# Editing a minibinder against a halobacterial PIN domain protein

The starting design is a 66-residue minibinder that lays three helices against a PIN domain-containing protein from Halobacteria. Every structure and outcome here is a computed prediction, and none has been tested by experiment.

Target sequence: MKILDTNLWVFGTLGTNDRAERLLAEIERGETISAINAYMVQEALNAFDRTPGLTMTERDELQTLFLTRLTRMTGLVEAPSSRDVTDSLLDERRANVRTQLLARVLTIQPKDVPILVLAFEHRDREPTLLTNDADFAAFSPADAELSEITLEHVE

Starting binder sequence: MREEYYFKLYELLKRLAKAKDEKELEEIDKELEPFSPRIIIEFVVEEEDNDDDDEEEEFFEKKKKK

Backbone model:
């Protein structure tokens, strides 16, 4: 099982990272299994809104492409309903005291906690969590007694 | 989940929600030190599944009897 941080979902949709593109294609074809939650979907939608050099129409098209592709991914074992994806979700989730508790205990940023929690929820599948963020990639799941989770830095 | 840790973690969660300065956060960090990170993430995941509303609703139902 492979869980991608949000940036890899964004880069794979934009076509700006070869490995991210291949990962999304593998998940779509069911050659690997993955999961995505409502937090990550909203985070990706915000990333498309903030992509420089794009018109509003181009951002809407990327967001639609991303969401439509999720519905076709046979390898997704978890995906949110559209009702769970809301504009305030990132602020609510990052400010959540459970998120803050885990960020402190694990010494990671609050923004990365919901992605790690998703990997932990799927720990029976021994997930590899893939990230292009060097700071998040420095976190050692094994040092936190989370040996079911492997963290891999994607260039 | 280890029930013997549940009450302490829940109280630390409430204190974290009310913390206003770095001194309070340092005190919370010291009280968290005896807990393994794994126990804490297990607690958090179970708390998300069992929301406080379920606990409150259960107590209310049991006491509303007359």
């Amino acid at each position: 099982m492979k869980i991608l941080d949000t940036n890899l979902w964004v880069f794979g949709t934009l076509g700006t990272n070869d490995r991210a593109e291949r990962l999304l294609a593998e998940i779509e074809r069911g050659e690997t299994i993955s999961a995505i939650n409502a937090y990550m979907v909203q985070e990706a939608l915000n990333a498309f809104d903030r992509t420089p050099g794009l018109t509003m129409t181009e951002r809407d098209e990327l967001q639609t492409l991303f969401l439509t592709r999720l519905t076709r991914m046979t390898g997704l074992v978890e995906a949110p309903s559209s009702r769970d994806v809301t504009d305030s979700l990132l602020d609510e989730r990052r400010a959540n005291v459970r998120t803050q508790l885990l960020a402190r205990v694990l010494t990671i940023q609050p923004k990365d906690v919901p992605i790690l929690v998703l990997a932990f929820e799927h720990r029976d599948r021994e997930p590899t969590l893939l990230t292009n963020d060097a700071d998040f990639a420095a976190f050692s799941p094994a040092d936190a007694e989370l040996s079911e989770i492997t963290l891999e830095h994607v260039e | 989940m280890r029930e013997e840790y549940y009450f302490k973690l829940y109280e630390l969660l409430k204190r974290l929600a009310k913390a206003k300065d770095e001194k309070e956060l340092e005190e919370i960090d010291k009280e968290l030190e005896p807990f393994s990170p794994r126990i804490i993430i297990e607690f958090v995941v179970e708390e998300e599944d069992n929301d406080d509303d379920d606990e409150e609703e259960e107590f209310f139902e049991k006491k509303k009897k007359k």

The binder's first helix rests Leu13, Leu16 and Ala17 on the target helix bearing Val97 and Leu101. Its second helix offers Asp29 for a salt bridge with target Arg104. Its third lines up Ile40, Ile41, Val44 and Val45 along a hydrophobic surface that includes target Leu102, Val105 and Phe120. On either side, binder Arg38 pairs with target Glu148, and binder Glu48 with target Arg93.

## Leu13 to Tyr, Ser36 to Asp, Val44 to Ile

If this variant were made, would it lose its grip on the target?

Prediction: Yes, its grip would loosen greatly.

The variant has no reliable placement, so its new contacts are unknown. Binder Leu13 and Val44 originally nestle around target Arg98, and both become larger. In the binder's loop, Asp36 may also bring a negative charge near target Glu145. Crowding and repulsion are both plausible, and the starting design stays.

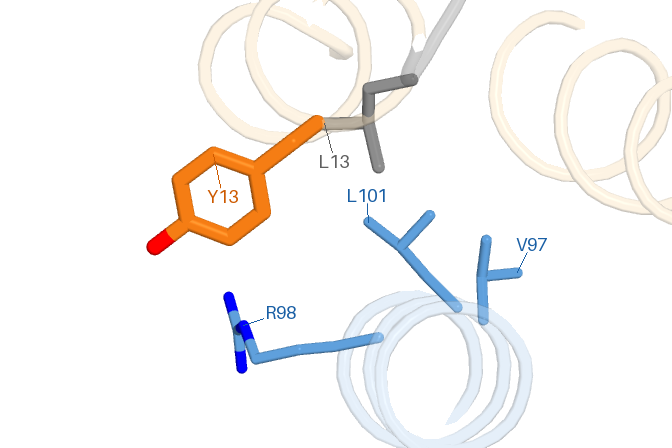
Leu13 to Tyr beside target Val97, Arg98 and Leu101, with the old side chain gray, the new one orange and target residues blue. Only one of the repeated predictions is pictured each time, with dashes for its possible hydrogen bonds; the text follows the consensus of the predictions, so the two can differ.

## Leu13 to Phe, Ile40 to Tyr

Is binding gained or reduced with this pair?

Prediction: Reduced, by a wide margin.

Both original side chains lean on target Leu101. Two rigid rings may be hard to fit where two aliphatic groups sit, but the binder's position becomes too uncertain to tell. Neither edit is kept.

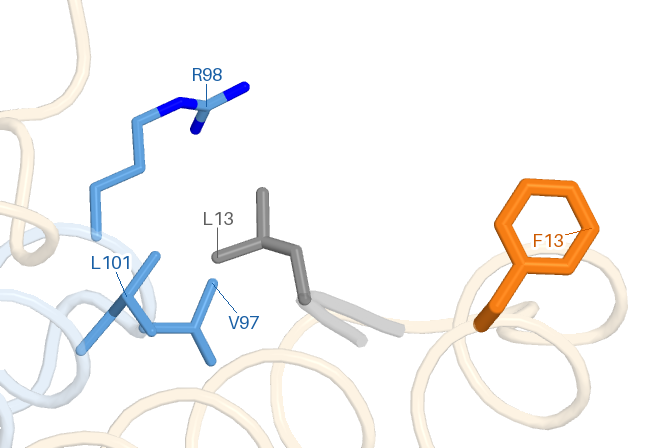
Leu13 to Phe, overlaid on the earlier pose, near target Val97, Arg98 and Leu101.

## Leu25 to Ile, Leu32 to Val, Ile40 to Lys

Can you tell whether these edits damage the interface?

Prediction: Yes, binding likely suffers badly.

No dependable binding arrangement emerges. Binder Ile40 originally covers target Leu101 and Val105, where a charged lysine could be costly to bury. The other edits put beta-branched residues, which favor helices less than leucine does, opposite target Arg104 and Leu101. All three are dropped.

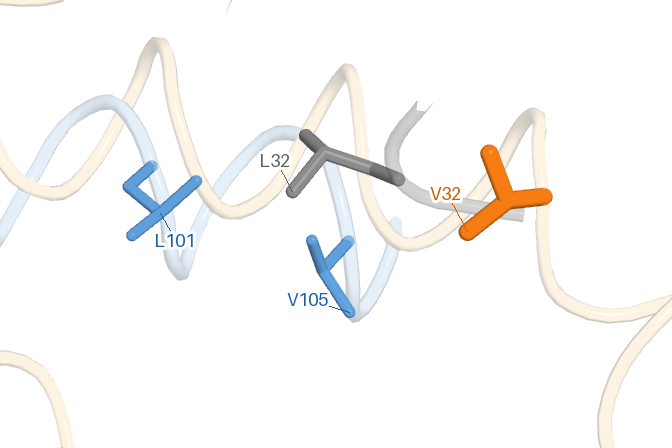
Leu32 to Val, superimposed on the earlier pose, with target Leu101 and Val105.

## Leu13 to Met, Arg38 to Tyr, Asp52 to Pro

Would you classify binding after these edits as increased, decreased or unchanged?

Prediction: Sharply decreased.

The binder has no settled position. Tyrosine cannot reproduce Arg38's salt bridge to target Glu148. Binder Asp52 has no lasting target contact, but proline could disrupt its helix, while Met13 alters the fit against target Val97 and Leu101. The causes cannot be separated, and the starting design remains.

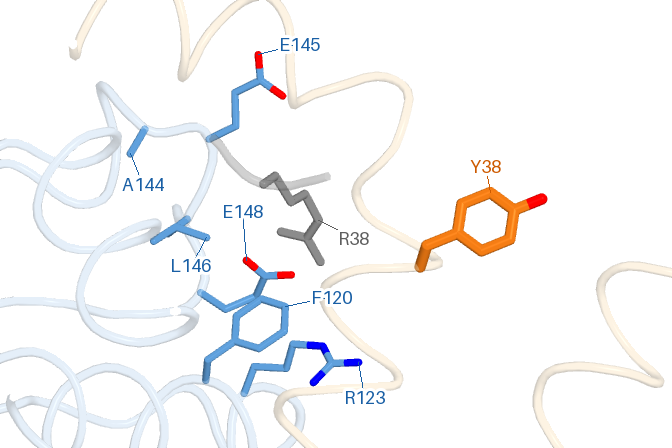
Arg38 to Tyr, overlaid on the earlier pose, near target Phe120, Glu145 and Glu148.

## Leu13 to Thr, Glu47 to Tyr, Glu48 to Gln

Would this variant lose its hold on the target?

Prediction: Yes, its hold would loosen.

Binder Leu13 reaches target Val97, Arg98 and Leu101, whereas the shorter threonine keeps only Val97. Neutral Gln48 escapes the like charge of target Glu121 but gives up the salt bridge to Arg93. Tyr47 only grazes target Arg98, as the glutamate does. The lost contacts probably outweigh any relief, and the edits are discarded.

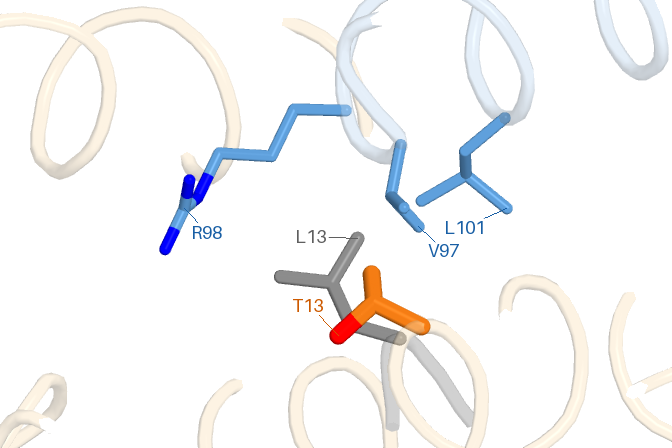
Leu13 to Thr opposite target Val97, Arg98 and Leu101.

## Leu16 to Ala, Arg38 to Trp, Val44 to Ile

Do these edits gain binding or reduce it?

Prediction: They reduce it severely.

The variant cannot be placed with confidence. Alanine removes most of the side chain that meets target Gln100 and Leu101, tryptophan has no charge for target Glu148, and Ile44 adds bulk beside target Leu102. Any of these could contribute, and none is retained.

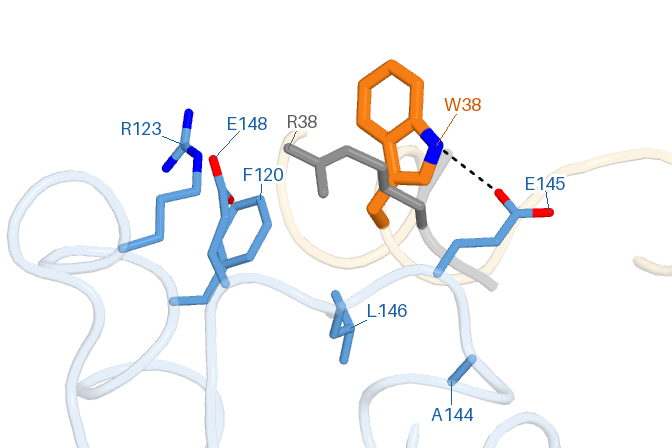
Arg38 to Trp near target Phe120, Leu146 and Glu148.

## Ser36 to Asp, Pro37 to Val

Does this pair harm the interface?

Prediction: Yes, binding likely suffers heavily.

Binder Pro37 begins the third helix, against target Val105 and Ala144. A branched valine may fit poorly there, and Asp36 may repel target Glu145. With no trustworthy arrangement to inspect, both ideas are conjecture. The starting design is still the best design so far.

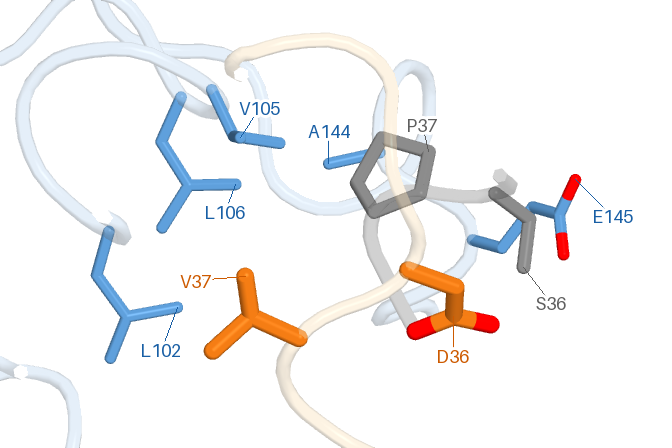
Pro37 to Val and Ser36 to Asp, laid over the earlier pose, with target Val105, Ala144 and Glu145.

## Leu16 to Phe, Ile41 to Met, Val45 to Leu

Is binding increased, decreased or unchanged by these edits?

Prediction: Increased.

Binder Phe16 keeps target Gln100 and Leu101 and adds Val97 and Arg104. Flexible Met41 holds on to target Leu102 and Phe120 while trading Leu146 for Leu116. Leu45 extends beyond target Phe120 to Val117.

Binder Leu32 and Ile40 ease away from target Leu101, but the wider hydrophobic coverage seems to compensate. No edit can take sole credit, and all three carry forward in the best design so far.

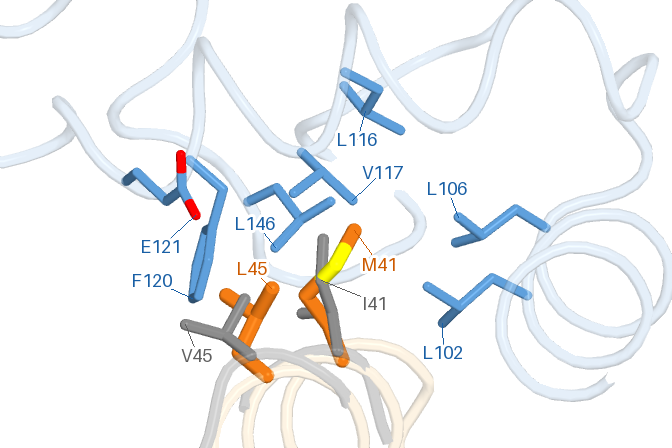
Ile41 to Met and Val45 to Leu among target Leu102, Leu116, Val117 and Phe120.

## Leu13 to Met, Leu25 to Val, Leu45 to Asn

Would these edits cost the binder its grip?

Prediction: Yes, it would be much looser than in the best design so far.

Binder Met13 gains target Leu101, but the shorter Val25 only brushes target Arg104. Asn45 loses target Val117, which binder Met41 picks up, and sets a polar amide against Phe120. That mismatch may be part of the cost. The edits are dropped.

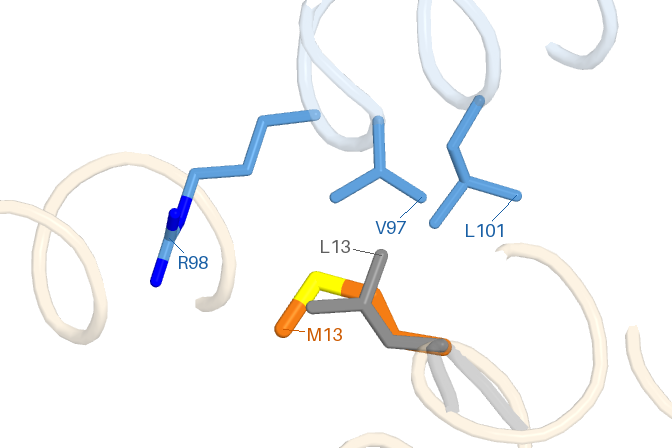
Leu13 to Met alongside target Val97, Arg98 and Leu101.

## Leu13 to Tyr, Arg38 to Glu

Is binding gained or reduced here?

Prediction: Reduced.

Binder Tyr13 meets target Val97 and Arg98, just as leucine does. Glu38 still touches target Phe120 and Leu146, but it loses the hydrogen bonds to the backbone of Ala144 and Glu145, and it faces Glu148 with a like charge. That reversal is the likelier cause, though it is not tested alone. Neither edit stays.

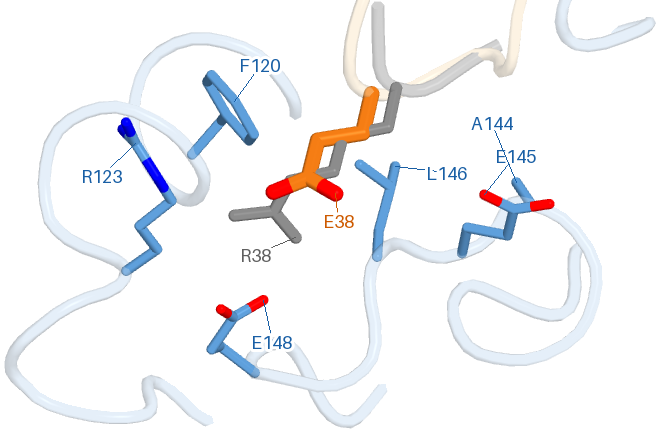
Arg38 to Glu beside target Ala144, Glu145, Leu146 and Glu148.

## Lys18 to Arg, Leu32 to Ile, Arg38 to Glu

Can you say whether this combination damages the interface?

Prediction: Yes, binding likely suffers greatly.

Binder position 18 stays clear of the target, and Ile32 sits more snugly on target Leu101 and Val105 than leucine does. Glu38, however, again confronts target Glu148, and now loses Leu146 too. The added hydrophobic contact apparently cannot make up for this, so the edits are set aside.

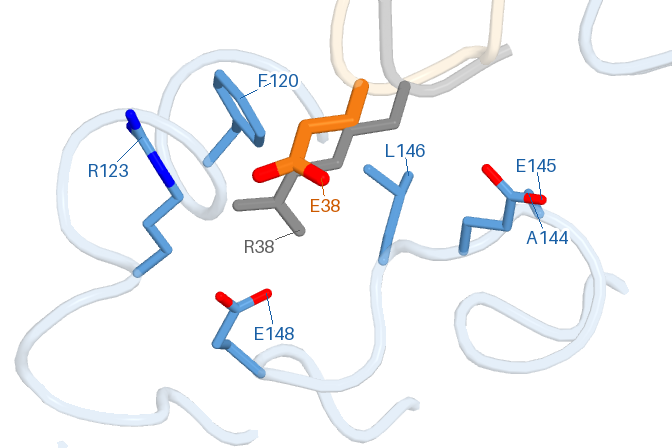
Arg38 to Glu with target Phe120, Leu146 and Glu148.

## Pro37 to Ala, Leu45 to Ser, Glu47 to Arg

How would you classify binding now: increased, decreased or unchanged?

Prediction: Decreased.

Binder Ala37 keeps target Ala144 but loses Val105. Small, polar Ser45 leaves target Val117 and scarcely reaches Phe120. Arg47 lies against target Arg98 without the salt bridge that glutamate makes in the best design so far. The whole binder also shifts, making blame hard to assign. Nothing carries forward.

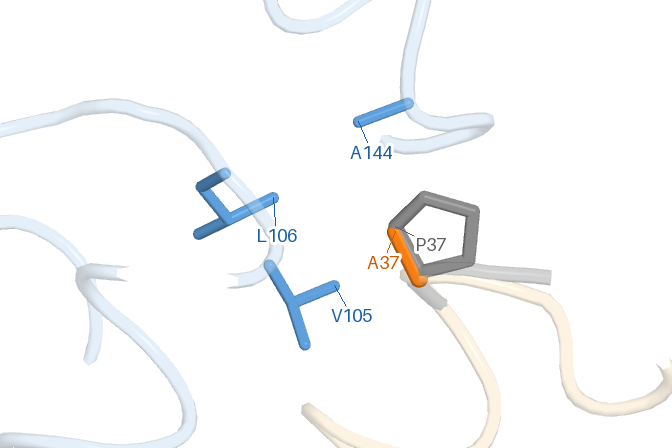
Pro37 to Ala near target Val105, Leu106 and Ala144.

## Met41 to Ile, Val44 to Tyr

If this variant were made, would its grip slacken?

Prediction: Yes, it would.

Returning to Ile41 swaps target Leu116 back for Leu146. Binder Tyr44 keeps target Arg98 and Leu102 and adds Leu101, so the contacts alone do not explain the decline. Methionine may fit its hollow better, or the ring may be too bulky. Met41 and Val44 remain.

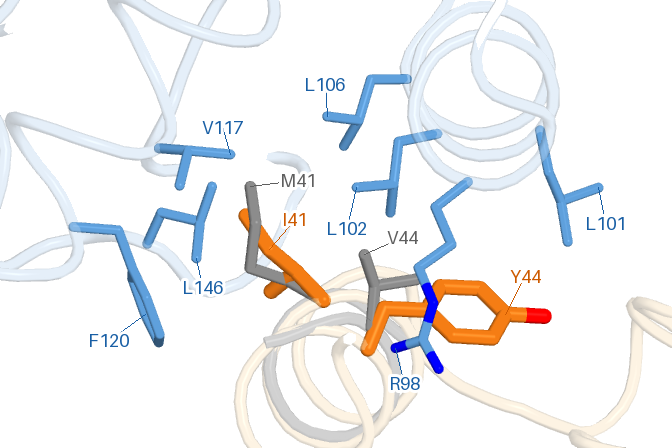
Met41 to Ile and Val44 to Tyr against target Arg98, Leu101, Leu102 and Phe120.

## Asp29 to Val, Arg38 to Glu, Lys66 to Gln

Do these edits bring a gain or a loss in binding?

Prediction: A large loss.

Binder Val29 still touches target Arg104 but cannot pair with its charge, and Glu38 turns attraction to target Glu148 into repulsion. The binder's terminal residue makes no steady contact either way. Losing two salt bridges plausibly outweighs the packing gained elsewhere, and the edits are dropped.

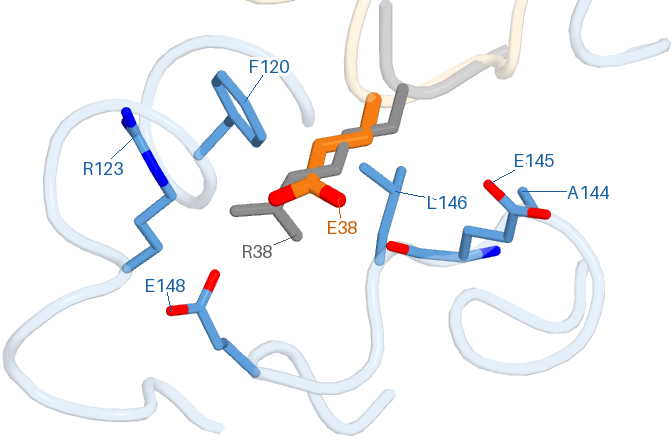
Arg38 to Glu near target Phe120, Arg123 and Glu148.

## Phe16 to Leu, Met41 to Trp, Asp51 to Asn

Is the interface damaged by these edits?

Prediction: Yes, binding likely suffers a great deal.

Binder Leu16 gives up target Arg104, and Asn51 loses a faint contact with target Arg98. Trp41 reaches more of the target than methionine, adding Leu106, Val117 and Leu146. Yet the binder shifts, and its Arg38 loses target Ala144 and Leu146. The large ring may be wedging the helix out of place. The best design so far stands.

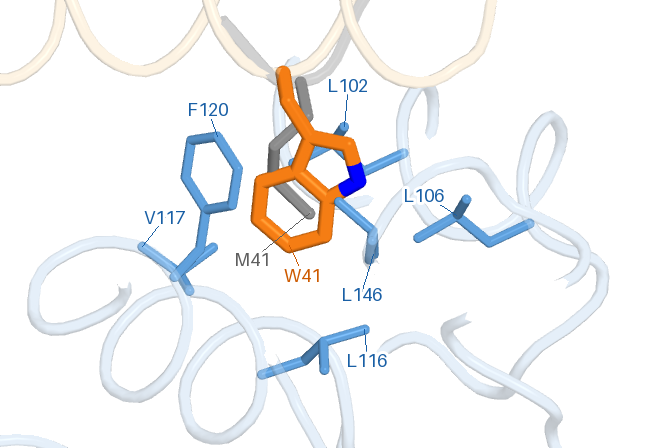
Met41 to Trp among target Leu102, Leu106, Leu116, Val117, Phe120 and Leu146.

## Pro37 to Gly, Glu47 to Leu

Does this pair leave binding increased, decreased or unchanged?

Prediction: Increased.

Binder Gly37 only skims target Val105 and Ala144, where proline sits firmly. Its neighbors gain, though: Ser36 settles against target Glu145, and Ile40 against Leu101 and Leu102. Leu47 replaces a salt bridge to target Arg98 with nonpolar contact. Glycine may let the helix seat more closely, but the two effects cannot be separated. Both edits are kept.

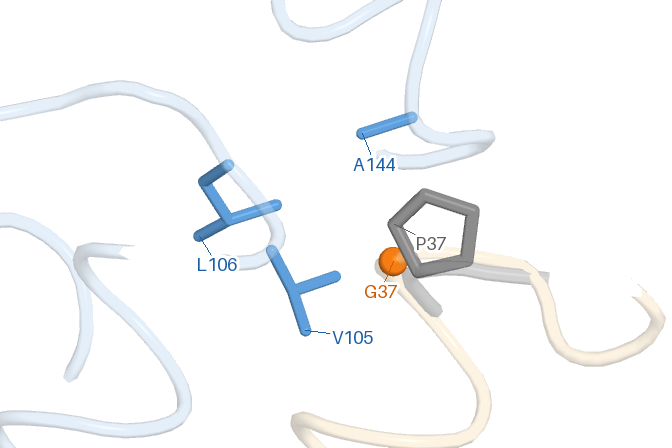
Pro37 to Gly beside target Val105, Leu106 and Ala144.

## What this target wants from a binder

The best design overall carries Leu16 to Phe, Pro37 to Gly, Ile41 to Met, Val45 to Leu and Glu47 to Leu. It is predicted to bind far better than the starting design, with a confidently modelled interface.

Final binder sequence: MREEYYFKLYELLKRFAKAKDEKELEEIDKELEPFSGRIIMEFVLELEDNDDDDEEEEFFEKKKKK

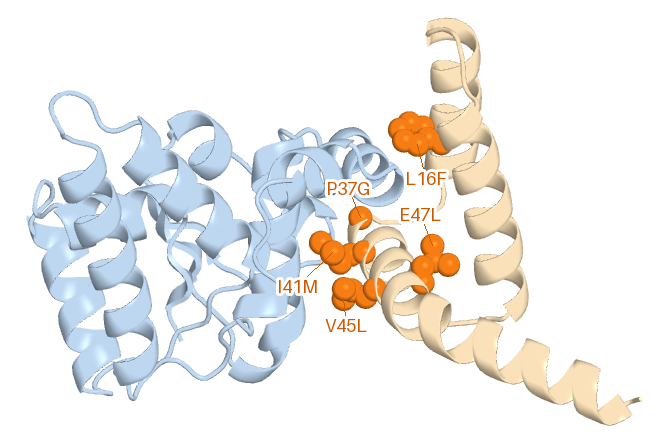
The final complex, with the target pale blue, the binder pale orange and side chains that differ from the start as orange spheres.

The predictions favor a broad hydrophobic center. Binder Leu13 and Phe16 cover target Val97 and Leu101, while Ile40, Met41, Val44 and Leu45 follow the surface from Leu102 to Phe120. At its edges, they favor binder Gly37 together with Leu47.

They also favor complementary charges around that center. Binder Arg38 pairs with target Glu148 and hydrogen-bonds to the nearby backbone. Binder Glu22 and Asp29 meet target Arg104, Glu48 meets Arg93, and Asp51 meets Arg98.

Since edits always come in groups, the cautions are inferences. The predictions argue against replacing binder Leu13 or Arg38, putting polar or charged residues at binder positions 40 and 45, placing an acid at 36, or fitting large rings at 40, 41 and 44.